Designing a nanobody against a Halobacillus molybdenum cofactor guanylyltransferase

How does a binder grip a surface where opposite charges sit close together, with greasy side chains among them? This site on molybdenum cofactor guanylyltransferase from Halobacillus poses that problem, since a charge that attracts one target residue may repel its neighbor. All structures and changes in binding described here come from prediction, not experiment.

Target sequence: MIEPSEVCGAILAGGGSTRMGSDKALLPLGEQTVIERITSELSQCCVRVVINQDQPFPTVDPAIEVVHDIFVNAGPLAGLHAVLNHGSEPFVLVSACDTPFIQKEVFYSMFKEASKETQALVPIYGDRLQPLSGIYSRSLLPVVEQLLQDEQRSMRSLLDQINVQYISDFQSISEDMAGDHFFNMNTQDEYASARTLLRKYL

Starting nanobody: QVQLVESGGGLVQAGDSLRLSCAASGRTSDIVFMGWFRQAPGKERERVASIIVFAGHTDYADSVKGRFTISRDNAKRTLYLQMNTLKPEDTAVYYCAARDEFDKMYWGQGTQVTVSS

Computed backbone of the complex, before any changes:
């Protein structure tokens, strides 16, 4: 297993192909914004938390570092590259900026399944890969750089090149909690659903 | 646009085996999920087995675990369902399904499997 002291939590809030993630991250959800909820949860299972963005993005907590892409306009892989290049923790836990109800308990179940030899650990939920909710070794930096130099921009391009541990069984996690953890907020209807879902956590 | 054509259905005896095939054509490079679903008389359509194409991850309904095997031939763009130790309750129309990266579902016309006691 890996420990929280070995993990940097990173929220990928940039996206050359979409602007919805950045705008939605600032939406209110109770007394916090979406991004504040995500950083608060990551802070409970990671020794450090950073926000990756390719555009100016105001933060409300000065202790949370902002990490900018080095490969500009190069998709989510560029975001991962930036966070792997920043800091020294052996692992990075990636989180999307549109999943406001992530659960530290799910991340702990992933830490138990990972090892020091893990290159990437990627969840499967709802018959879908969840690469923007996964654990990535900092040792991947050279592979990610080569992919970006070869103009590959997708997380899938990385996963094709490395040994990936996929998990679909989240031991001791209820289906209700897993559903909340992986809930994506991309539309106005989903924002309305998020506001209803928030009542569980008040 | 993706087209799915099932084959291999038929009438068999309890305890027999049967192999279903699903040929995929059209824009299949965008497919991220494939699966087999079935609809028995008087029942709703249910998932039988599925595969996440990229990861090779498979999942099965509890009622078929250990008896059925889903597989895919990437070169032929064909999905298979090997059905062993068939039971009368496996009698249904079996549908092939696929989902693309834009979340659109595609369905075949279905193939009948009938298992007599």
């Amino acid at each position: 297993m890996i420990e929280p002291s070995e993990v940097c939590g990173a929220i990928l809030a940039g996206g050359g192909s979409t602007r919805m993630g950045s705008d939605k991250a600032l939406l209110p959800l109770g007394e916090q914004t979406v991004i504040e909820r995500i950083t608060s949860e990551l802070s409970q299972c990671c020794v450090r938390v950073v926000i990756n963005q390719d555009q100016p993005f105001p933060t409300v907590d000065p202790a949370i570092e902002v990490v900018h892409d080095i490969f500009v306009n190069a998709g989510p892989l560029a975001g991962l590259h930036a966070v792997l290049n920043h800091g020294s923790e052996p692992f990075v836990l990636v989180s999307a900026c549109d999943t406001p109800f992530i659960q530290k308990e799910v991340f702990y179940s992933m830490f138990k399944e990972a090892s020091k030899e893990t290159q990437a650990l990627v969840p499967i939920y709802g018959d879908r890969l969840q690469p923007l909710s996964g654990i990535y070794s900092r040792s991947l930096l050279p592979v990610v750089e080569q992919l970006l130099q070869d103009e590959q921009r997708s997380m899938r391009s990385l996963l094709d090149q490395i040994n990936v541990q996929y998990i679909s069984d989240f031991q001791s996690i209820s289906e209700d909690m897993a559903g909340d953890h992986f809930f994506n907020m991309n539309t106005q209807d989903e924002y309305a659903s998020a506001r209803t879902l928030l009542r569980k956590y008040l | 646009q993706v087209q799915l054509v099932e084959s291999g259905g038929g009438l068999v005896q309890a305890g027999d085996s049967l192999r279903l095939s699903c040929a995929a054509s059209g824009r299949t490079s965008d497919i991220v999920f494939m699966g087999w679903f079935r609809q028995a008389p008087g029942k709703e359509r249910e998932r039988v087995a599925s595969i996440i194409v990229f990861a090779g991850h498979t999942d099965y309904a509890d009622s078929v675990k250990g008896r059925f095997t889903i597989s895919r031939d990437n070169a032929k763009r064909t999905l298979y369902l090997q059905m062993n130790t068939l039971k009368p309750e496996d009698t249904a129309v079996y549908y092939c399904a696929a989902r693309d990266e834009f979340d659109k579902m595609y369905w075949g016309q279905g193939t009948q499997v009938t298992v007599s006691s």

Residues are numbered sequentially along each chain, not by an antibody scheme. The target presents Arg156 and Asp160 on helix, Ile124 and Tyr166 on strands, and Asp127, Arg128, Leu129 and Ser168 on loops.

At the start, the binder's CDR1 rests Phe33 against target Asp127. From CDR2, Ile52, Phe54, Ala55 and His57 cover a patch that includes target Ile124, Leu129 and Tyr166. In CDR3, Arg99 hydrogen bonds to the backbone of target Asp127, and Asp103 forms a salt bridge with target Arg128. Each mutant is built from, and compared with, the best design so far, called the incumbent.

What does Ala55Pro do in CDR2?

Prediction: the mutant scores above the starting design and becomes the incumbent. Proline leans on target Tyr166 just as alanine does, while binder Ile52 loses touch with target Leu129. These contacts do not explain the gain, though proline's ring may steady the loop.

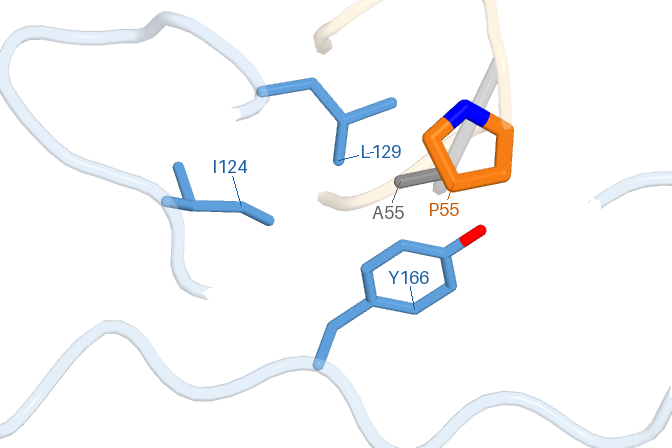
Ala55Pro near target Ile124, Leu129 and Tyr166, with the old side chain gray, the new one orange and target residues blue. Only one of the repeated predictions is pictured each time, with dashes for its possible hydrogen bonds; some don't hold up in repeat predictions, and the text doesn't count them.

How does Val32Asp + Phe54Arg + Pro55Ala fare?

Prediction: this is expected to be a much stronger binder, and all three swaps carry forward. In CDR1, Val32 has no steady partner, whereas Asp32 forms a salt bridge with target Arg156. In CDR2, Phe54 lies against target Leu129, Arg156, Leu159 and Asp160. Arg54 still lies along Leu129 and Arg156, despite sharing the latter's charge, and makes a salt bridge with Asp160. The restored Ala55 touches target Tyr166, and binder Ile52 regains target Leu129 while leaving Ile124 and Arg128. Matching both charges on the helix plausibly drives the gain, but no single swap can take the credit.

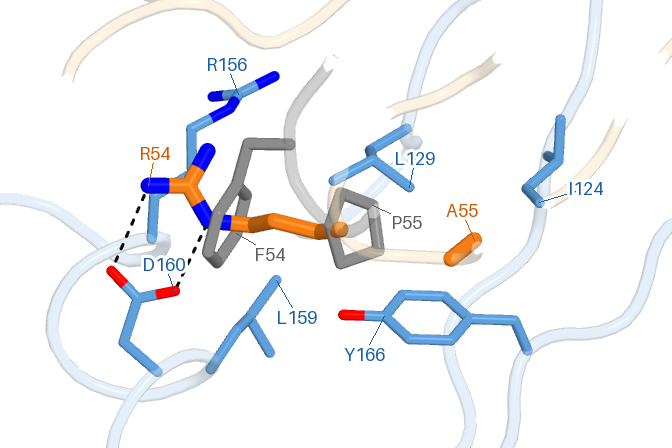
Phe54Arg + Pro55Ala with target Ile124, Leu129, Arg156, Leu159, Asp160 and Tyr166.

What follows from Arg99Asn in CDR3?

Prediction: the swap is harmful, and Arg99 stays. Asparagine still touches target Arg128 and removes a pairing of like charges, but it loses the hydrogen bond to the backbone of target Asp127. That bond, made with arginine's long reach, seems to be worth more than the repulsion costs.

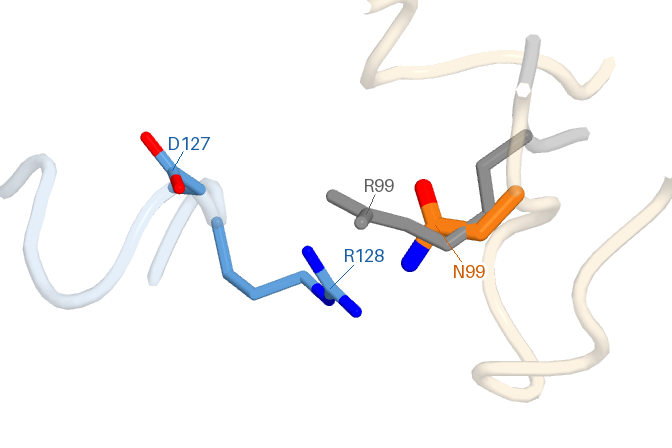
Arg99Asn beside target Asp127 and Arg128.

Where does Ala55Val + Arg99Ser + Asp103Ser land?

Prediction: it scores far below the incumbent. Val55 keeps the contact with target Tyr166, but Ser99 has no lasting partner, and Ser103 offers target Arg128 a hydrogen bond in place of a salt bridge. Binder Ile52 picks up Arg128, while Arg54 slips off target Leu129. A weakened hold on the target's loop is a likely cause, though the three swaps cannot be judged separately.

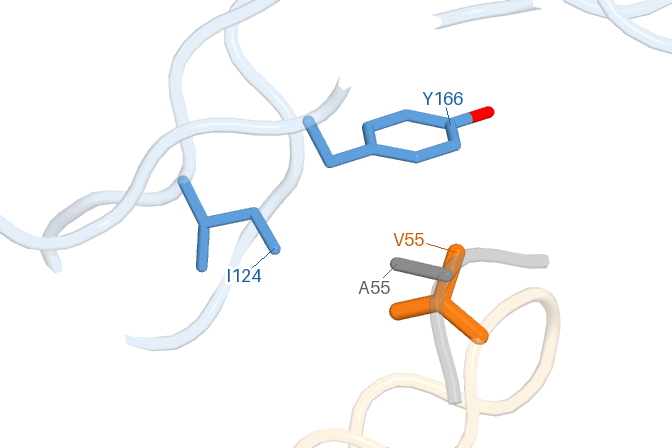
Ala55Val next to target Ile124 and Tyr166.

What happens with Asp32Tyr in CDR1?

Prediction: the mutant is expected to be a far weaker binder. Asp32 sits against target Arg156 and pairs with its charge, which a bulky, neutral tyrosine cannot do. The mutant cannot be placed on the target with confidence, so its contacts are unknown and the lost salt bridge is only a likely explanation.

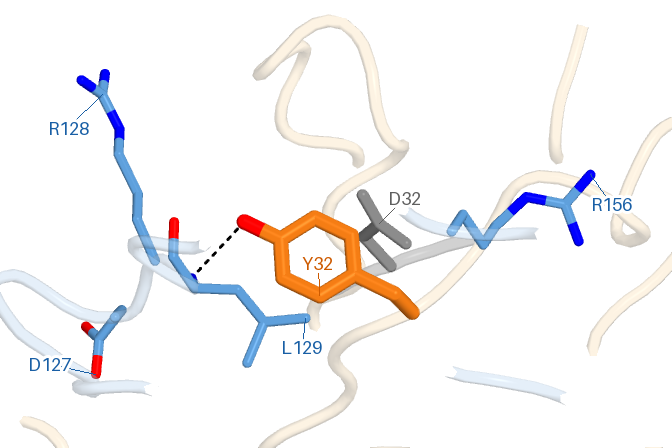
Asp32Tyr with target Asp127, Arg128, Leu129 and Arg156.

What is the effect of Glu101Asp in CDR3?

Prediction: the swap is helpful, and the incumbent now carries Asp101. Glutamate touches target Arg156 without forming a salt bridge, while aspartate, one carbon shorter, does both. Binder Asp32 no longer nestles against Arg156 but keeps its own salt bridge to it. Since the charge is unchanged, the gain probably comes from better placement of the carboxylate.

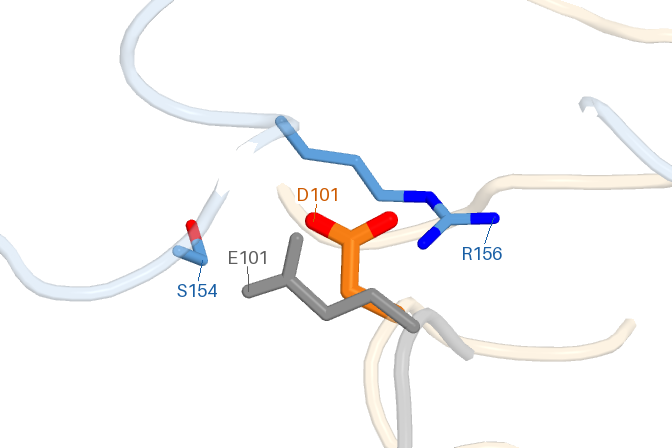
Glu101Asp near target Ser154 and Arg156.

How does Ser29Phe + Ile52Val + Met105Asp compare?

Prediction: it scores below the incumbent. Positions 29 in CDR1 and 105 in CDR3 make no steady target contact before or after. Val52 touches target Asp127 and Leu129 as isoleucine does, and binder Ala55 gains a contact with target Ile124. The contacts leave the decline unexplained.

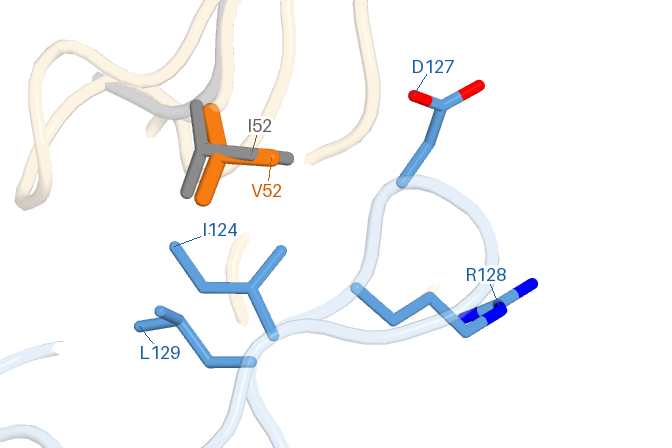
Ile52Val among target Ile124, Asp127, Arg128 and Leu129.

What about Gly56Asn in CDR2?

Prediction: the swap is harmless, scoring about level with the incumbent, which keeps Gly56. Neither residue holds a steady contact with the target, so the added side chain apparently has little to gain or disturb.

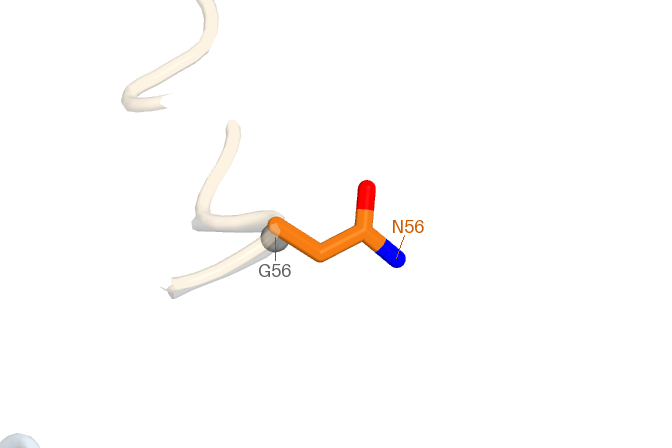
Gly56Asn, with no target residue close enough to be drawn.

What does Arg54Tyr do in CDR2?

Prediction: this swap is very harmful. Tyrosine lies against target Arg156 and Asp160, but it gives up the salt bridge to Asp160 and the contact with target Leu129. Binder Asp101 also stops pressing against Arg156. Relief from the like charge of Arg156 apparently falls well short of paying for these losses.

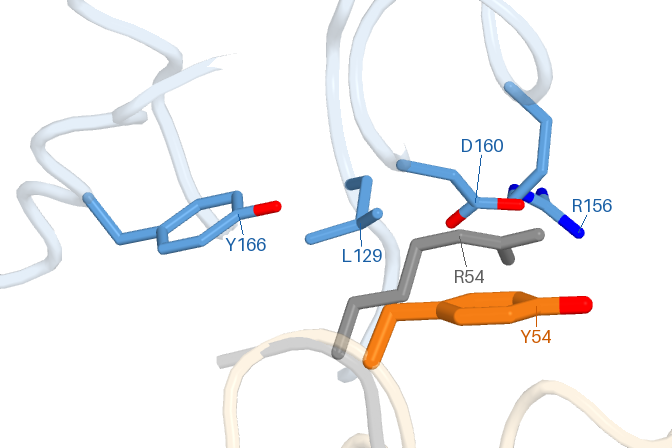
Arg54Tyr with target Leu129, Arg156, Asp160 and Tyr166.

And Arg54Ser, at the same position?

Prediction: the mutant is expected to be a weaker binder than the incumbent. Serine only grazes target Leu129, Arg156 and Tyr166 and makes no bridge to Asp160, while binder Ile52 gains a contact with target Arg128. The penalty is smaller than with tyrosine, perhaps because a small residue forfeits arginine's contacts without disturbing its neighbors on Arg156.

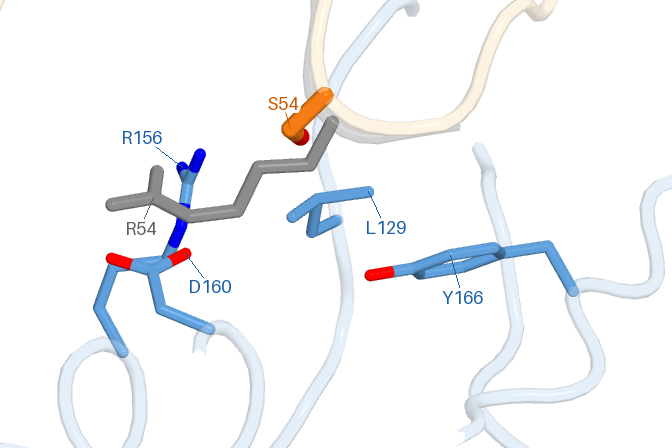
Arg54Ser with target Leu129, Arg156, Asp160 and Tyr166.

How does Arg54Lys turn out?

Prediction: it scores far below the incumbent. Lysine keeps the positive charge and touches target Leu129 and Asp160, yet it hydrogen bonds to the backbone of target Leu159 instead of forming the salt bridge with Asp160. Target Arg156 also loses its salt bridge with binder Asp32 and its snug contact with binder Asp101. Charge alone therefore seems insufficient. Arginine's flat guanidinium group may be what lets it lie along Arg156 while engaging Asp160.

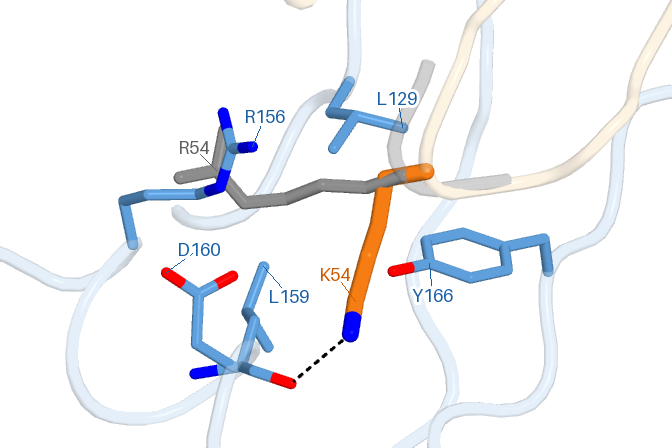
Arg54Lys with target Leu129, Arg156, Leu159, Asp160 and Tyr166.

What comes of Asp103Leu in CDR3?

Prediction: a much weaker binder is expected. Leucine rests against target Arg128 but cannot replace the salt bridge, and binder Arg99 loses its contact with that same residue. A nonpolar side chain probably leaves the target's charge poorly satisfied.

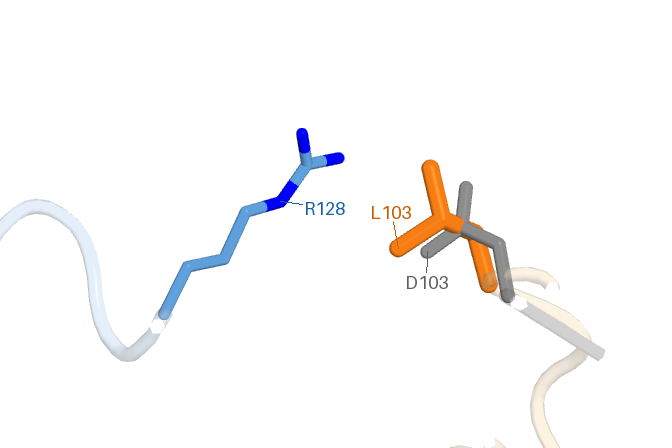
Asp103Leu beside target Arg128.

What does Phe33His change in CDR1?

Prediction: the swap is harmful. Histidine keeps phenylalanine's contact with target Asp127 and adds hydrogen bonds to its side chain and backbone. Binder Asp32 also settles against target Arg156, and Ile52 against target Ile124 and Arg128. However, Asp127 loses both its salt bridge with the binder's framework residue Arg47 and its backbone hydrogen bond with binder Arg99. Histidine seems to displace better partners, so its new bonds bring no net benefit.

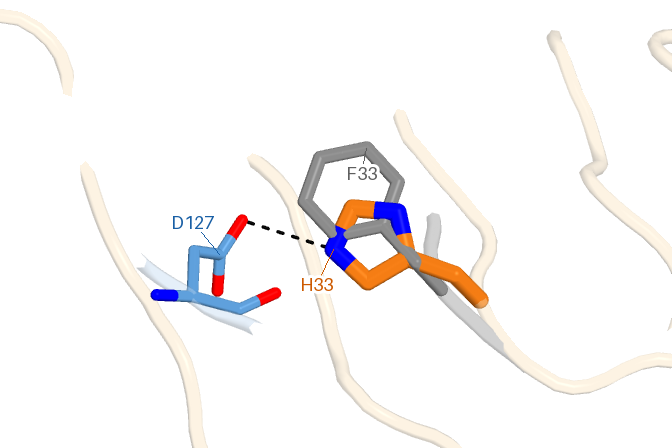
Phe33His next to target Asp127.

Where does Ile52Val + Thr58Lys + Met105Asp stand?

Prediction: this mutant scores below the incumbent. Val52 again keeps the contacts with target Asp127 and Leu129, positions 58 and 105 have no steady partner either way, and binder Asp32 draws closer to target Arg156. Nothing here accounts for the drop. Both mutants containing Ile52Val + Met105Asp fall behind, which casts suspicion on that pair without isolating either swap.

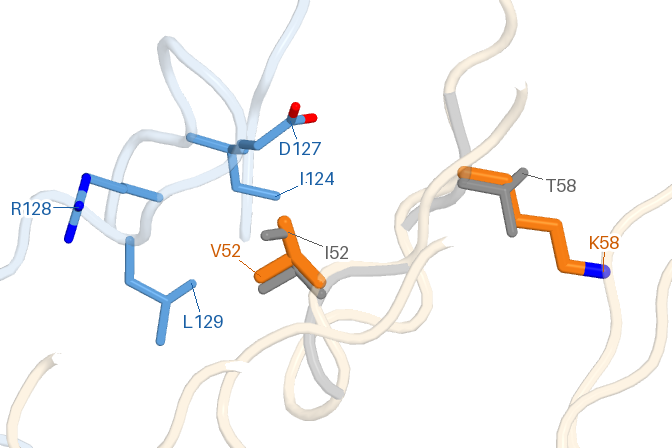
Ile52Val + Thr58Lys with target Ile124, Asp127, Arg128 and Leu129.

What is the result of Ala55Gly in CDR2?

Prediction: the mutant is expected to be a weaker binder. Without alanine's methyl group, position 55 hardly reaches target Tyr166. Binder Ile52, Arg54 and His57 gain contacts with target Ile124, Tyr166 and Ser168 respectively, but these do not compensate. Together with the earlier proline result, this suggests that the position benefits from a compact side chain against the ring and a less flexible backbone.

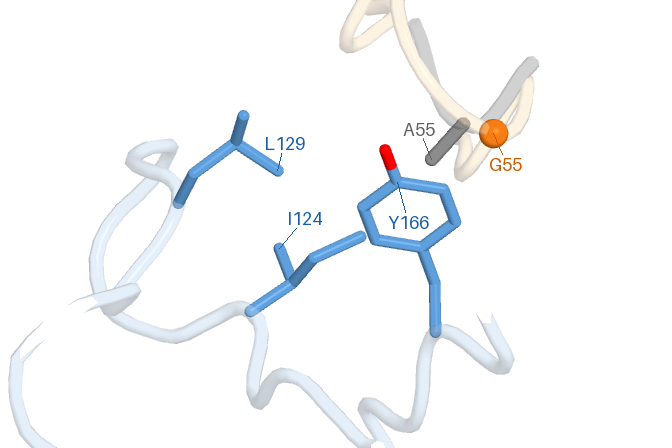
Ala55Gly near target Ile124, Leu129 and Tyr166.

How does Asp103Asn fare in CDR3?

Prediction: the swap is harmful, though less so than leucine. Asparagine has nearly the shape of aspartate and hydrogen bonds to target Arg128, but it cannot form the salt bridge. The pattern suggests that a polar partner partly satisfies Arg128 and a negative charge serves it best.

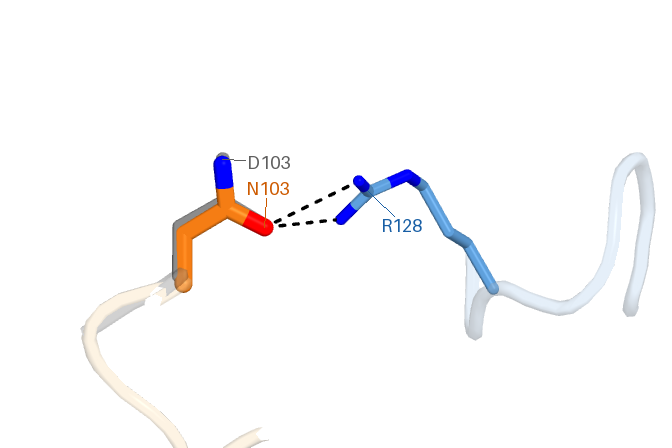
Asp103Asn beside target Arg128.

The best design overall is Val32Asp + Phe54Arg + Glu101Asp. It scores far above the starting nanobody, and its interface is predicted with confidence.

Final nanobody: QVQLVESGGGLVQAGDSLRLSCAASGRTSDIDFMGWFRQAPGKERERVASIIVRAGHTDYADSVKGRFTISRDNAKRTLYLQMNTLKPEDTAVYYCAARDDFDKMYWGQGTQVTVSS

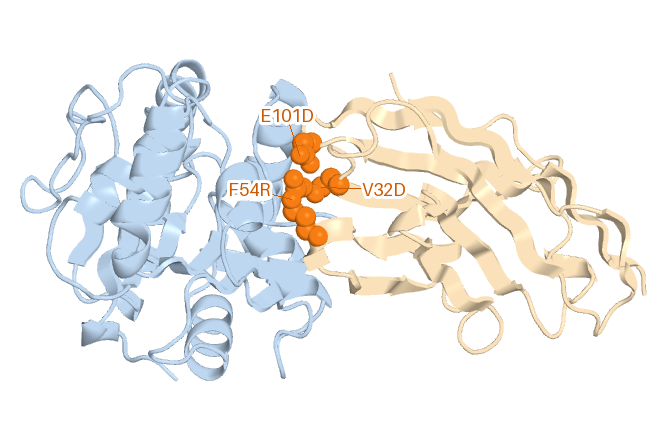
The whole final complex, with the target pale blue, the binder pale orange and side chains that differ from the start as orange spheres.

So what does this target want from a binder? On the helix, the predictions favor aspartates at binder positions 32 and 101, both paired with target Arg156, and arginine at 54, lying along Leu129 and Arg156 and bridging to Asp160. On the target's loop, they favor Asp103 opposite Arg128 and Arg99 reaching the backbone of Asp127. Phe33 rests against that same aspartate, leaving it free to pair with binder Arg47 and hydrogen bond to binder Ser50. The remaining patch takes Ile52 against target Leu129, His57 against Ile124 and a compact residue at 55 against Tyr166. Alanine fills that role here, while proline scores above it in the starting design and is untested in the final one.

The predictions argue against neutral replacements for the salt-bridging residues at 32, 54 and 103, and against lysine as a stand-in for Arg54. They also disfavor shortening Arg99, putting glycine at 55, and adding hydrogen bonds at 33 that displace existing partners. A nearby like charge is not in itself a reason to remove a side chain, since Arg54 and Arg99 each sit beside a target arginine and still score above every replacement tried.